The starting design is a 75-residue helical minibinder that rests against a MarR family DNA-binding transcriptional regulator from Solirubrobacter.

Target sequence: MLPRGAFARPALLLVKLGNDIAARAEDPLAEIGLSGRQYMVLAVLSADTPPSQQELAGLCGLLPAQVVLAVDELERRGLVARQRSEADRRRSVVTLTDDGAEVLARADTLGERLVADLEPEVRQAAVAALGDG

Starting binder: MSDKAVTFMLVFFVAMGGRKIVKNFAYAMKKKGQILDDDTKNLLHAFGEFLSDDDQKEFNKAVDKNDFDTMIKTL

The predicted pose of the binder on its target:
Amino acid sequence: MLPRGAFARPALLLVKLGNDIAARAEDPLAEIGLSGRQYMVLAVLSADTPPSQQELAGLCGLLPAQVVLAVDELERRGLVARQRSEADRRRSVVTLTDDGAEVLARADTLGERLVADLEPEVRQAAVAALGDG
Amino acid sequence: MSDKAVTFMLVFFVAMGGRKIVKNFAYAMKKKGQILDDDTKNLLHAFGEFLSDDDQKEFNKAVDKNDFDTMIKTL
């Protein structure tokens, strides 16, 4: 490993940047009624394949109990729905509602402003940091 | 979804996985017998600000001493 930690230093810089951005996002997200955990759940649910609640925990980096709490609140607000999978009736999936998609779109817009000045390479670095690539 | 929105989402996910990223870093440094340079210590101190007050103090001391076992324990 290089003395300056060529692999480690970019990842640590991204952690610092991510923490700074997440902190600055807290108030704007709260104004649209979201916590950071709720935002992460909605963002994951925008993917093509609806995950189970167990899969959500892994994708969000949250404890199962934390995911249950976030999904419960989002469901009470009509932003997500729980459904039983037609393909596997033992599997419960969480899906994004139309209202949830609209709230997520508002979160995306405020997020764009928070990262407006970041260099394009940050996206690639973030993918590498998350995938241990 | 715009490129900027994707960037925000990914950066936010890095923040939420930050403890795991730093823990894996400390484990790799321990495994390879490496020591921290000053720039890396400064970045780790900045991360430490997001820990509880007690964990922050223990983590920062561990960083200064290259005590990767204690760094991992606090994360």
């Amino acid at each position: 490993m290089l003395p300056r930690g060529a692999f480690a230093r970019p990842a640590l810089l991204l952690v610092k940047l991510g923490n700074d951005i997440a902190a600055r996002a807290e108030d704007p997200l709260a104004e649209i009624g979201l916590s950071g955990r709720q935002y992460m759940v909605l963002a994951v649910l925008s993917a093509d394949t609806p995950p189970s609640q167990q899969e959500l925990a892994g994708l969000c980096g949250l404890l199962p109990a934390q995911v249950v709490l976030a999904v419960d609140e989002l469901e009470r607000r009509g932003l997500v729905a729980r459904q039983r999978s037609e393909a596997d009736r033992r599997r419960s999936v969480v899906t994004l509602t139309d209202d949830g998609a609209e709230v997520l779109a508002r979160a995306d817009t405020l997020g764009e402003r928070l990262v407006a000045d970041l260099e394009p390479e940050v996206r690639q670095a973030a993918v590498a940091a998350l995938g241990d690539g | 979804m715009s490129d900027k929105a994707v960037t925000f989402m990914l950066v936010f996910f890095v923040a939420m996985g930050g403890r795991k990223i730093v823990k894996n870093f400390a484990y790799a440094m321990k495994k390879k017998g490496q020591i921290l340079d000053d720039d890396t210590k400064n970045l780790l101190h900045a991360f430490g600000e997001f820990l509880s007050d007690d964990d922050q103090k223990e983590f920062n001391k561990a960083v200064d001493k290259n005590d990767f076992d204690t760094m991992i324990k606090t994360l």

Binder helix 1 supplies most of the interface: Phe8 lies against target Ile21, Tyr39 and Val115, while Phe12 and Phe13 gather around target Met40. Helices 2 and 3 cover the region around target Leu12 and Val15, and binder Asp39 forms a salt bridge with target Arg9. All structures and outcomes here are computed predictions, plausible but untested by experiment.

Each variant mutates the baseline, the best binder so far.

## Variant 1

What does p.Met9Leu/p.Leu10Phe do in helix 1? It is predicted to be damaging. Binder Met9 and Leu10 originally touch target Ala43 and Val127, respectively, but the variant cannot be placed reliably. Both positions remain hydrophobic, so shape may be the difficulty.

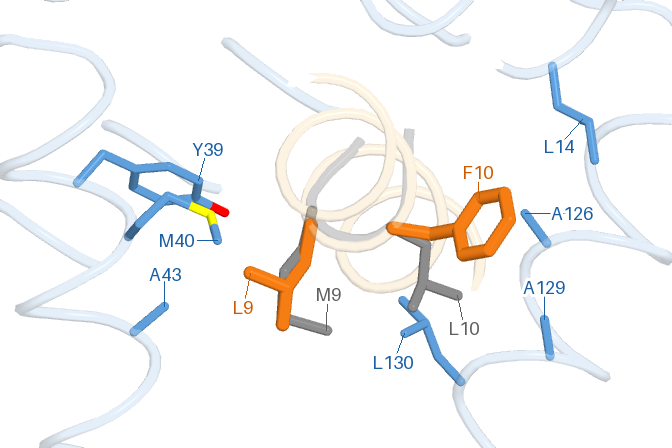
Mutations p.Met9Leu/p.Leu10Phe near target Met40, Ala43 and Leu130, with old side chains gray, new ones orange and target residues blue. Only one of the repeated predictions is pictured each time, with dashes for its possible hydrogen bonds; the description keeps to bonds found in a majority of the models.

## Variant 2

How does p.Ala5Met/p.Phe25Arg/p.Leu44Val fare? This set is predicted to be severely damaging, leaving the binding arrangement uncertain. In the baseline, Ala5 sits against target Asp108 and Glu112, while binder Phe25 and Leu44 share target Leu12. Crowding at the first site or poorer hydrophobic cover at the second could be responsible.

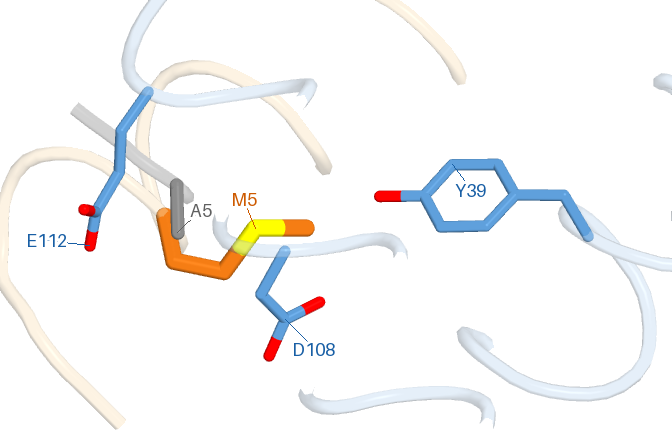
Mutation p.Ala5Met beside target Tyr39, Asp108 and Glu112.

## Variant 3

What follows from p.Val6Ala/p.Asp39Asn? The pair is predicted to be very damaging, and no dependable complex emerges. Alanine shortens a side chain that meets target Arg123, and asparagine removes the charge paired with target Arg9. Their effects cannot be separated.

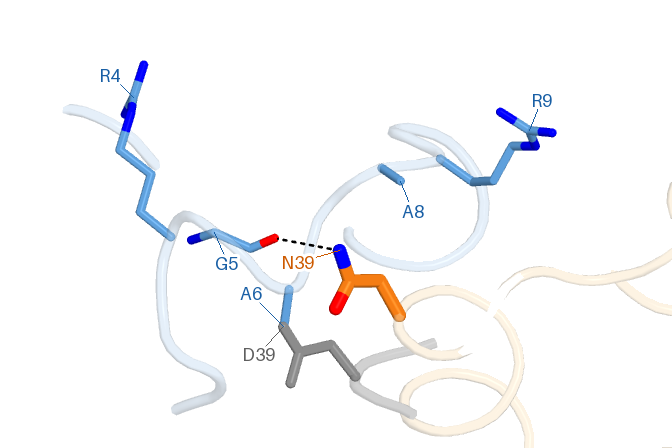
Mutation p.Asp39Asn near target Arg4 and Arg9.

## Variant 4

And p.Lys4Ala/p.Val6Ala/p.Gly18Lys? The prediction is strongly damaging, with no trustworthy placement. The alanines trim helix 1 side chains that reach target Glu112, Ala116 and Arg123. Lysine replaces a loop glycine that grazes target Val15, possibly restricting the turn.

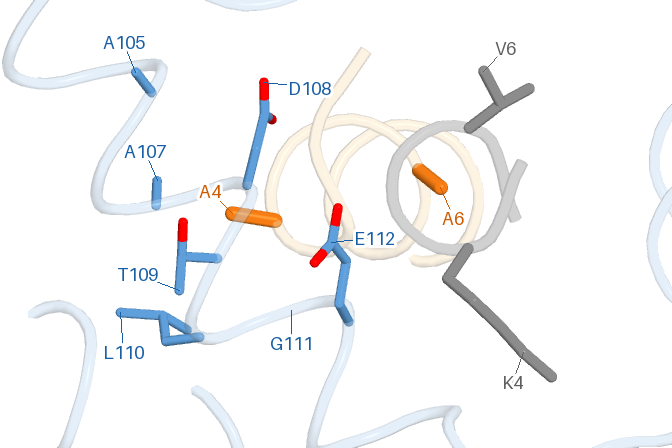
Mutations p.Lys4Ala/p.Val6Ala, overlaid on the baseline pose, near target Asp108 and Glu112.

## Variant 5

How does helix 3 respond to p.Asp39Gln/p.Leu44Phe? The change is predicted to be highly damaging. Glutamine cannot keep the salt bridge to target Arg9, and phenylalanine adds bulk where leucine meets target Leu12. Either might matter, but the new contacts are unresolved.

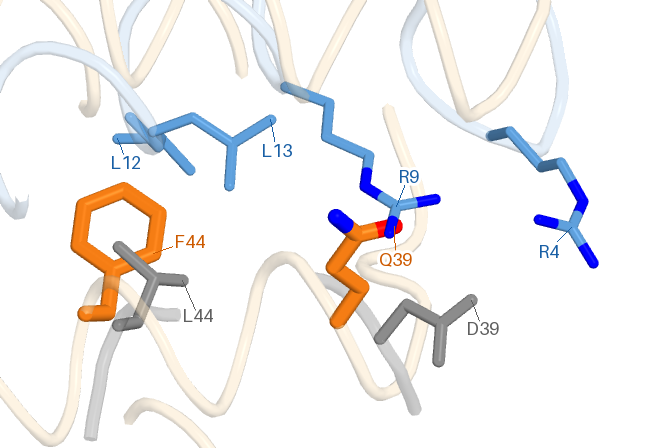
Mutations p.Asp39Gln/p.Leu44Phe, overlaid on the baseline pose, near target Arg9 and Leu12.

## Variant 6

What about p.Asn24Ser alone, in helix 2? On this baseline it is predicted to be severely damaging. Binder Asn24 has no stable target partner, and the variant has no convincing placement, so the contacts do not explain the result.

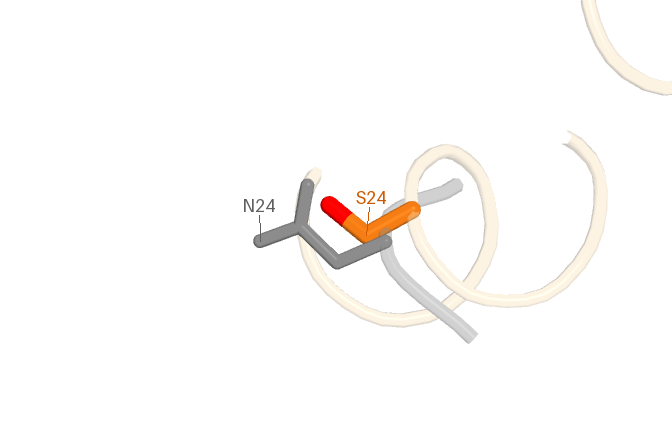
Mutation p.Asn24Ser, with no target residue near enough to draw.

## Variant 7

Where does p.Ile21Ala/p.Ala28Ile/p.Asp39Ile lead? It is predicted to be strongly advantageous, and all three mutations enter the baseline.

The binder shifts. Position 21 leaves target Val15 to brush Leu59 and Cys60, position 28 comes within reach of target Ala43 and Val44, and position 39 trades target Arg9 for light contact with Val122 and Ala126. Binder Asn24 now meets target Leu59, and binder Lys31 pairs with target Asp48, although the contacts of binder Asp3 and Val6 with target Arg123 disappear. Since the new side chains touch so lightly, the gain probably comes from the overall repositioning.

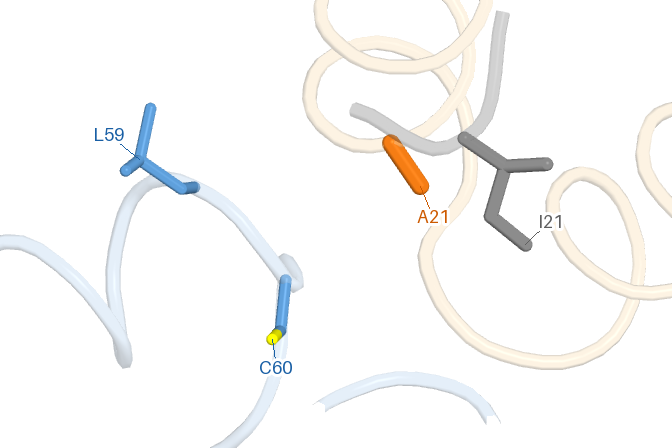
Mutation p.Ile21Ala near target Leu59 and Cys60, with the old binder overlaid on the new pose.

## Variant 8

What happens with p.Phe12Arg/p.Ile28Arg/p.Leu43Phe? The combination is predicted to be very damaging, and its placement is unreliable. Baseline Phe12 fills a patch including target Ala22, Leu29 and Tyr39, while binder Ile28 and Leu43 also face largely nonpolar surfaces. Burying arginine is probably costly, and the larger residue 43 may crowd target Leu14.

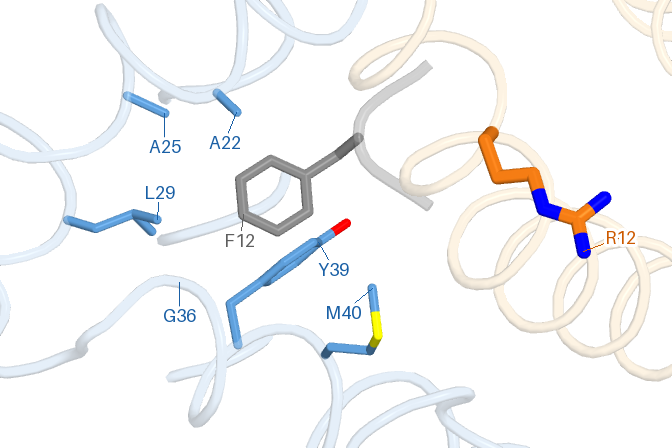
Mutation p.Phe12Arg, overlaid on the baseline pose, among target Ala22, Leu29 and Tyr39.

## Variant 9

How does p.Lys31Ala/p.Ile39Ala/p.Leu43Pro compare? It is predicted to be heavily damaging. Binder Ala31 loses the salt bridge to target Asp48, and positions 39 and 43 both withdraw from target Ala126. Proline keeps target Leu14 but loses Ala125 and, lacking a backbone amide hydrogen, may also disturb helix 3.

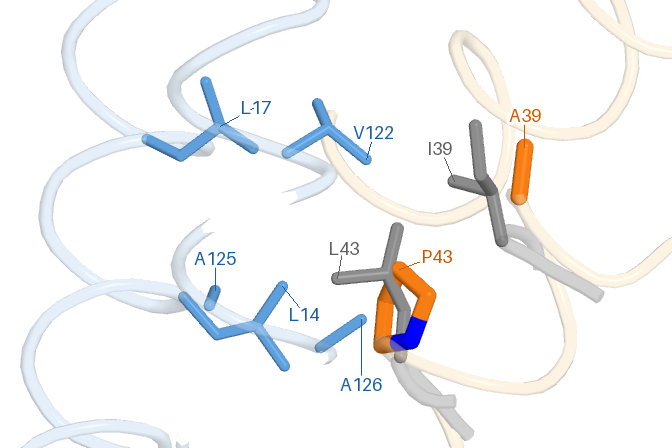
Mutations p.Ile39Ala/p.Leu43Pro near target Leu14, Val122 and Ala126.

## Variant 10

What does p.Asn42Trp bring to helix 3? A strongly damaging effect is predicted. Tryptophan keeps target Ala126 and exchanges Leu130 for Pro10 and Leu13, but neighbouring binder Leu43 loses target Ala125 and Ala126. The large ring may displace the helix, outweighing contacts gained elsewhere.

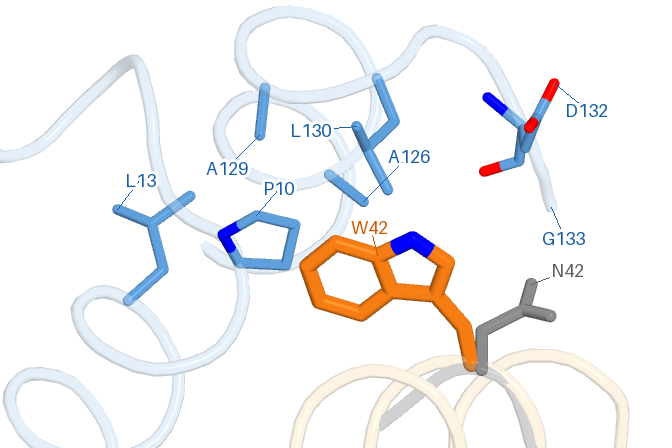
Mutation p.Asn42Trp among target Pro10, Leu13, Ala126 and Leu130.

## Variant 11

What should we expect of p.Met1Arg/p.Ala15Asn/p.Phe50Gln? It is predicted to be severely damaging. Binder Arg1 gains a salt bridge to target Asp108, and position 15 exchanges target Gly18 for a hydrogen bond to Asn19. However, position 50 lets go of target Ala11 and Val15, and binder Lys31 loses its salt bridge. The new polar contacts apparently cannot repay these losses.

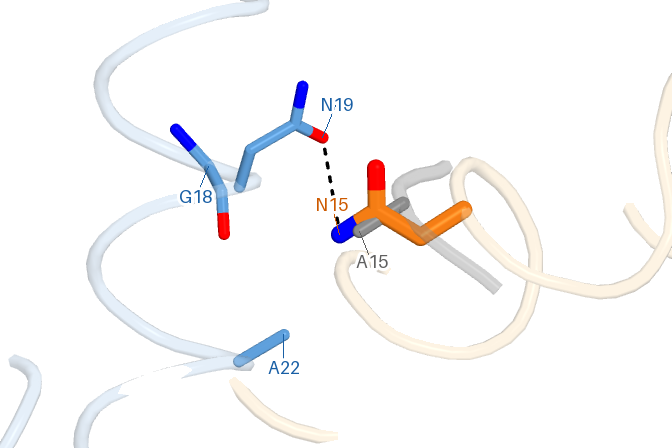
Mutation p.Ala15Asn beside target Gly18, Asn19 and Ala22.

## Variant 12

How does helix 2 take p.Lys20Leu/p.Tyr27Arg? The pair is predicted to be advantageous and is carried forward. Where lysine only skims the surface, leucine settles against target Leu59, a plausible hydrophobic match. Arginine touches target Ala47 more lightly than tyrosine does, binder Asn24 loses its packing against target Leu59, and binder Lys31 loses its salt bridge. Neither mutation can be credited alone.

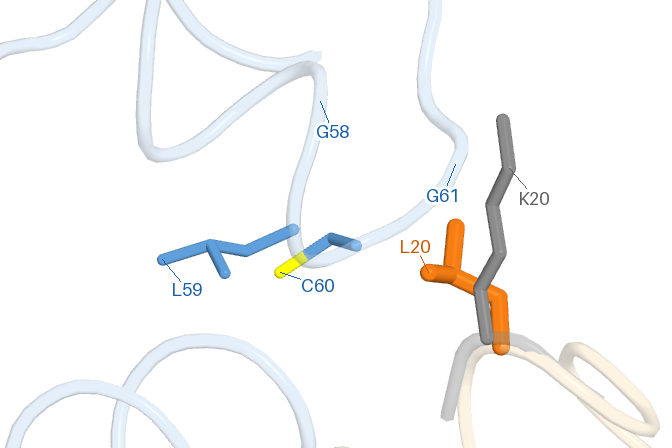
Mutation p.Lys20Leu beside target Gly58, Leu59 and Gly61.

## Variant 13

What comes of p.Ser2Asn/p.Phe8Tyr/p.Phe50Asp? The trio is predicted to be highly damaging, with no clear binding arrangement. Baseline Ser2 hydrogen-bonds to target Glu112, binder Phe8 meets target Ile21 and Gly111, and binder Phe50 covers target Pro3, Ala11 and Val15. A hydroxyl and a carboxylate probably suit those last two nonpolar sites poorly.

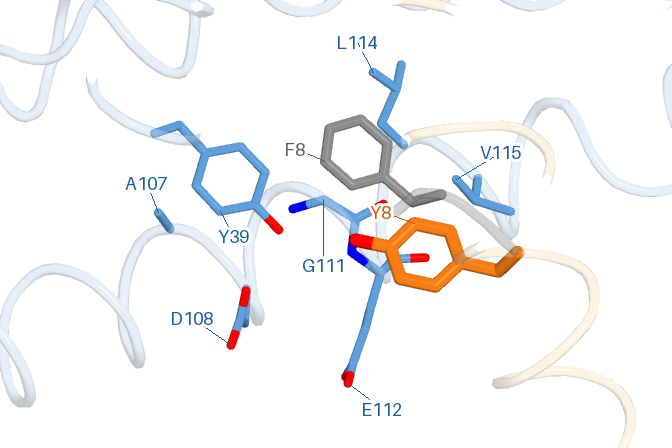
Mutation p.Phe8Tyr near target Tyr39, Gly111 and Val115.

## Variant 14

What is the effect of p.Glu49Gln in helix 3? It is predicted to be tolerated, leaving the baseline unchanged. Both side chains rest on target Pro10, and glutamine adds a hydrogen bond to the backbone of target Ala11. Neither that bond nor the original charge seems decisive.

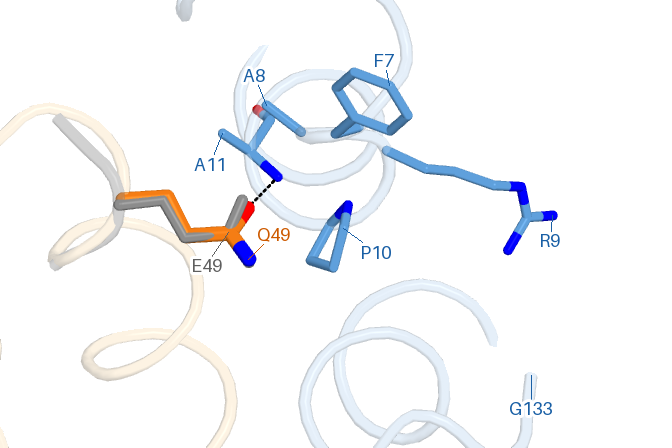
Mutation p.Glu49Gln beside target Pro10 and Ala11.

## Variant 15

And p.Val11Leu/p.Leu20Asn/p.Thr74Ile? The set is predicted to be neutral and is not retained. Binder Leu11 adds target Gly18 to existing contacts with Leu17 and Ile21. Position 20 loosens from target Leu59 as binder Asn24 regains it, and position 74 still has no steady partner. Small gains and losses may cancel.

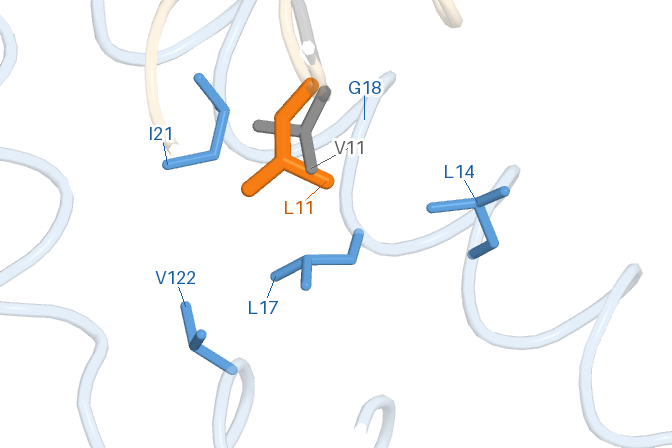
Mutation p.Val11Leu near target Leu17, Gly18 and Ile21.

## Variant 16

How does p.Ile39Glu perform? This mutation is predicted to be damaging. Isoleucine lightly touches target Val122 and Ala126, whereas glutamate lies more firmly against Val122. Holding a charge against a nonpolar side chain probably costs more than the closer contact returns.

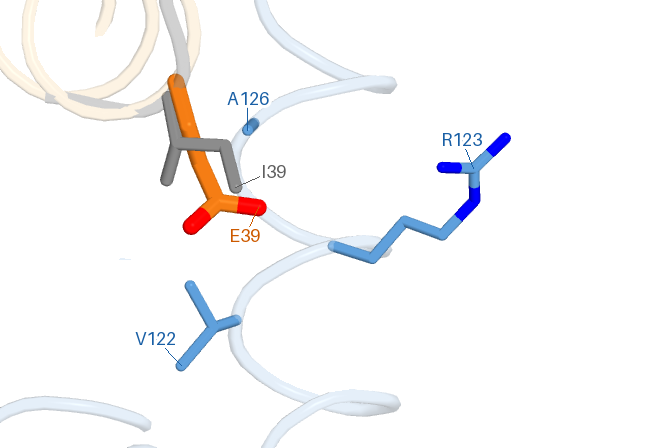
Mutation p.Ile39Glu near target Val122, Arg123 and Ala126.

## Variant 17

What results from p.Phe12Leu/p.Phe47Tyr? A damaging effect is predicted. Leucine retains target Ala22 and Tyr39 but no longer reaches Ala25, Leu29 or Gly36, while binder Tyr47 keeps target Leu14. An underfilled site at position 12 is the likelier cause, though the tyrosine hydroxyl may contribute.

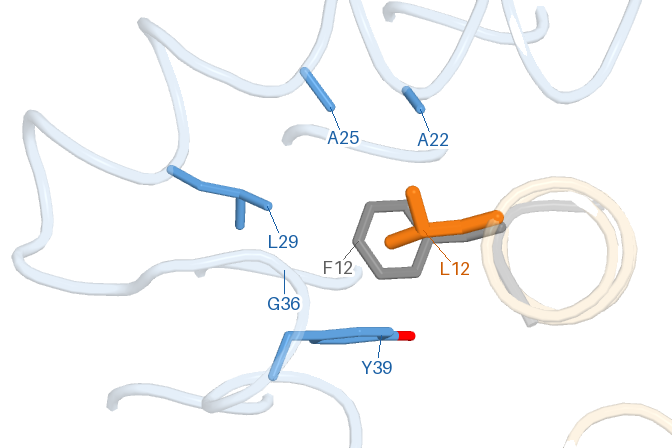
Mutation p.Phe12Leu among target Ala22, Ala25, Leu29, Gly36 and Tyr39.

## Variant 18

What does p.Asn24Ser do on the present baseline? Here it is predicted to be advantageous, and it is kept. Serine preserves the hydrogen bond to the backbone of target Leu59 and releases target Val44, which binder Phe13 now reaches. Binder Phe12 gains target Met40, and binder Leu20 moves from target Leu59 to Gly61.

The smaller side chain may let its neighbours settle. In variant 6, where the same mutation is severely damaging, this position has no steady partner to begin with, so its value appears to depend on the surrounding sequence and pose.

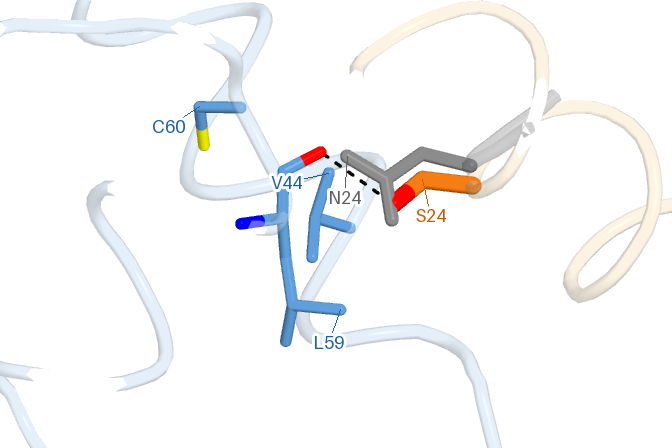
Mutation p.Asn24Ser near target Val44, Leu59 and Cys60.

## Variant 19

How does p.Ser2Asn/p.Ala5His/p.Phe47Ile turn out? It is predicted to be strongly damaging. Binder Asn2 keeps the hydrogen bond to target Glu112, and binder His5 adds one to target Asp108. Yet position 47 loses target Met1, and binder Phe12 loses target Ala25 and Met40. Added bulk near the start of helix 1 may unsettle the packing farther along.

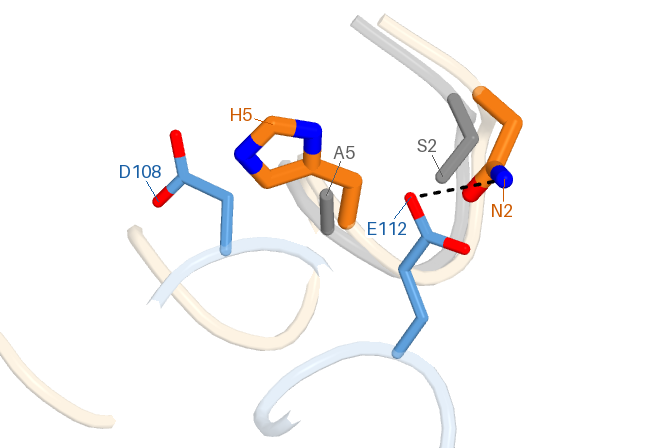
Mutations p.Ser2Asn/p.Ala5His beside target Asp108 and Glu112.

## What the target asks of a binder

The best design is variant 18, which carries p.Lys20Leu/p.Ile21Ala/p.Asn24Ser/p.Tyr27Arg/p.Ala28Ile/p.Asp39Ile. Together these mutations are predicted to be strongly advantageous over the start, and the interface is modelled with confidence.

Final binder: MSDKAVTFMLVFFVAMGGRLAVKSFARIMKKKGQILDDITKNLLHAFGEFLSDDDQKEFNKAVDKNDFDTMIKTL

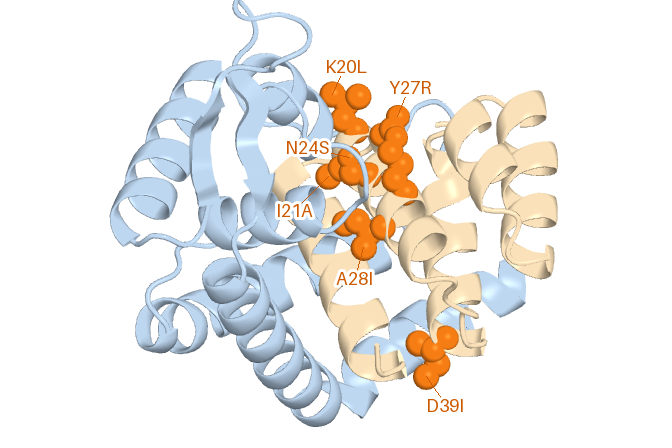
The final complex, with the target pale blue, the binder pale orange and side chains that differ from the start as orange spheres.

The predictions favor an aromatic face on helix 1. Binder Phe8 lies against target Ile21 and Tyr39, binder Phe12 spans target Ala22, Leu29 and Met40, and binder Phe13 covers target Ala43 and Val44. Beside them, the best design keeps small alanines at positions 5 and 15.

On helix 2, they favor a small hydrogen-bonding residue at position 24, provided it faces the backbone of target Leu59. Nonpolar binder Leu20 and Ile28 flank it, and binder Lys31 again pairs with target Asp48 in the final model. On helix 3, hydrophobic Leu43, Phe47 and Phe50 cover the region around target Leu14 and Val15, while position 49 accepts glutamate or glutamine.

The predictions argue against tryptophan at binder position 42 and glutamate at 39. Less directly, because the mutations come in groups, they disfavor charged or more polar replacements for the interface phenylalanines, a smaller residue 12 and proline in helix 3. Overall, they favor preserving close nonpolar packing over adding hydrogen bonds or salt bridges at its expense.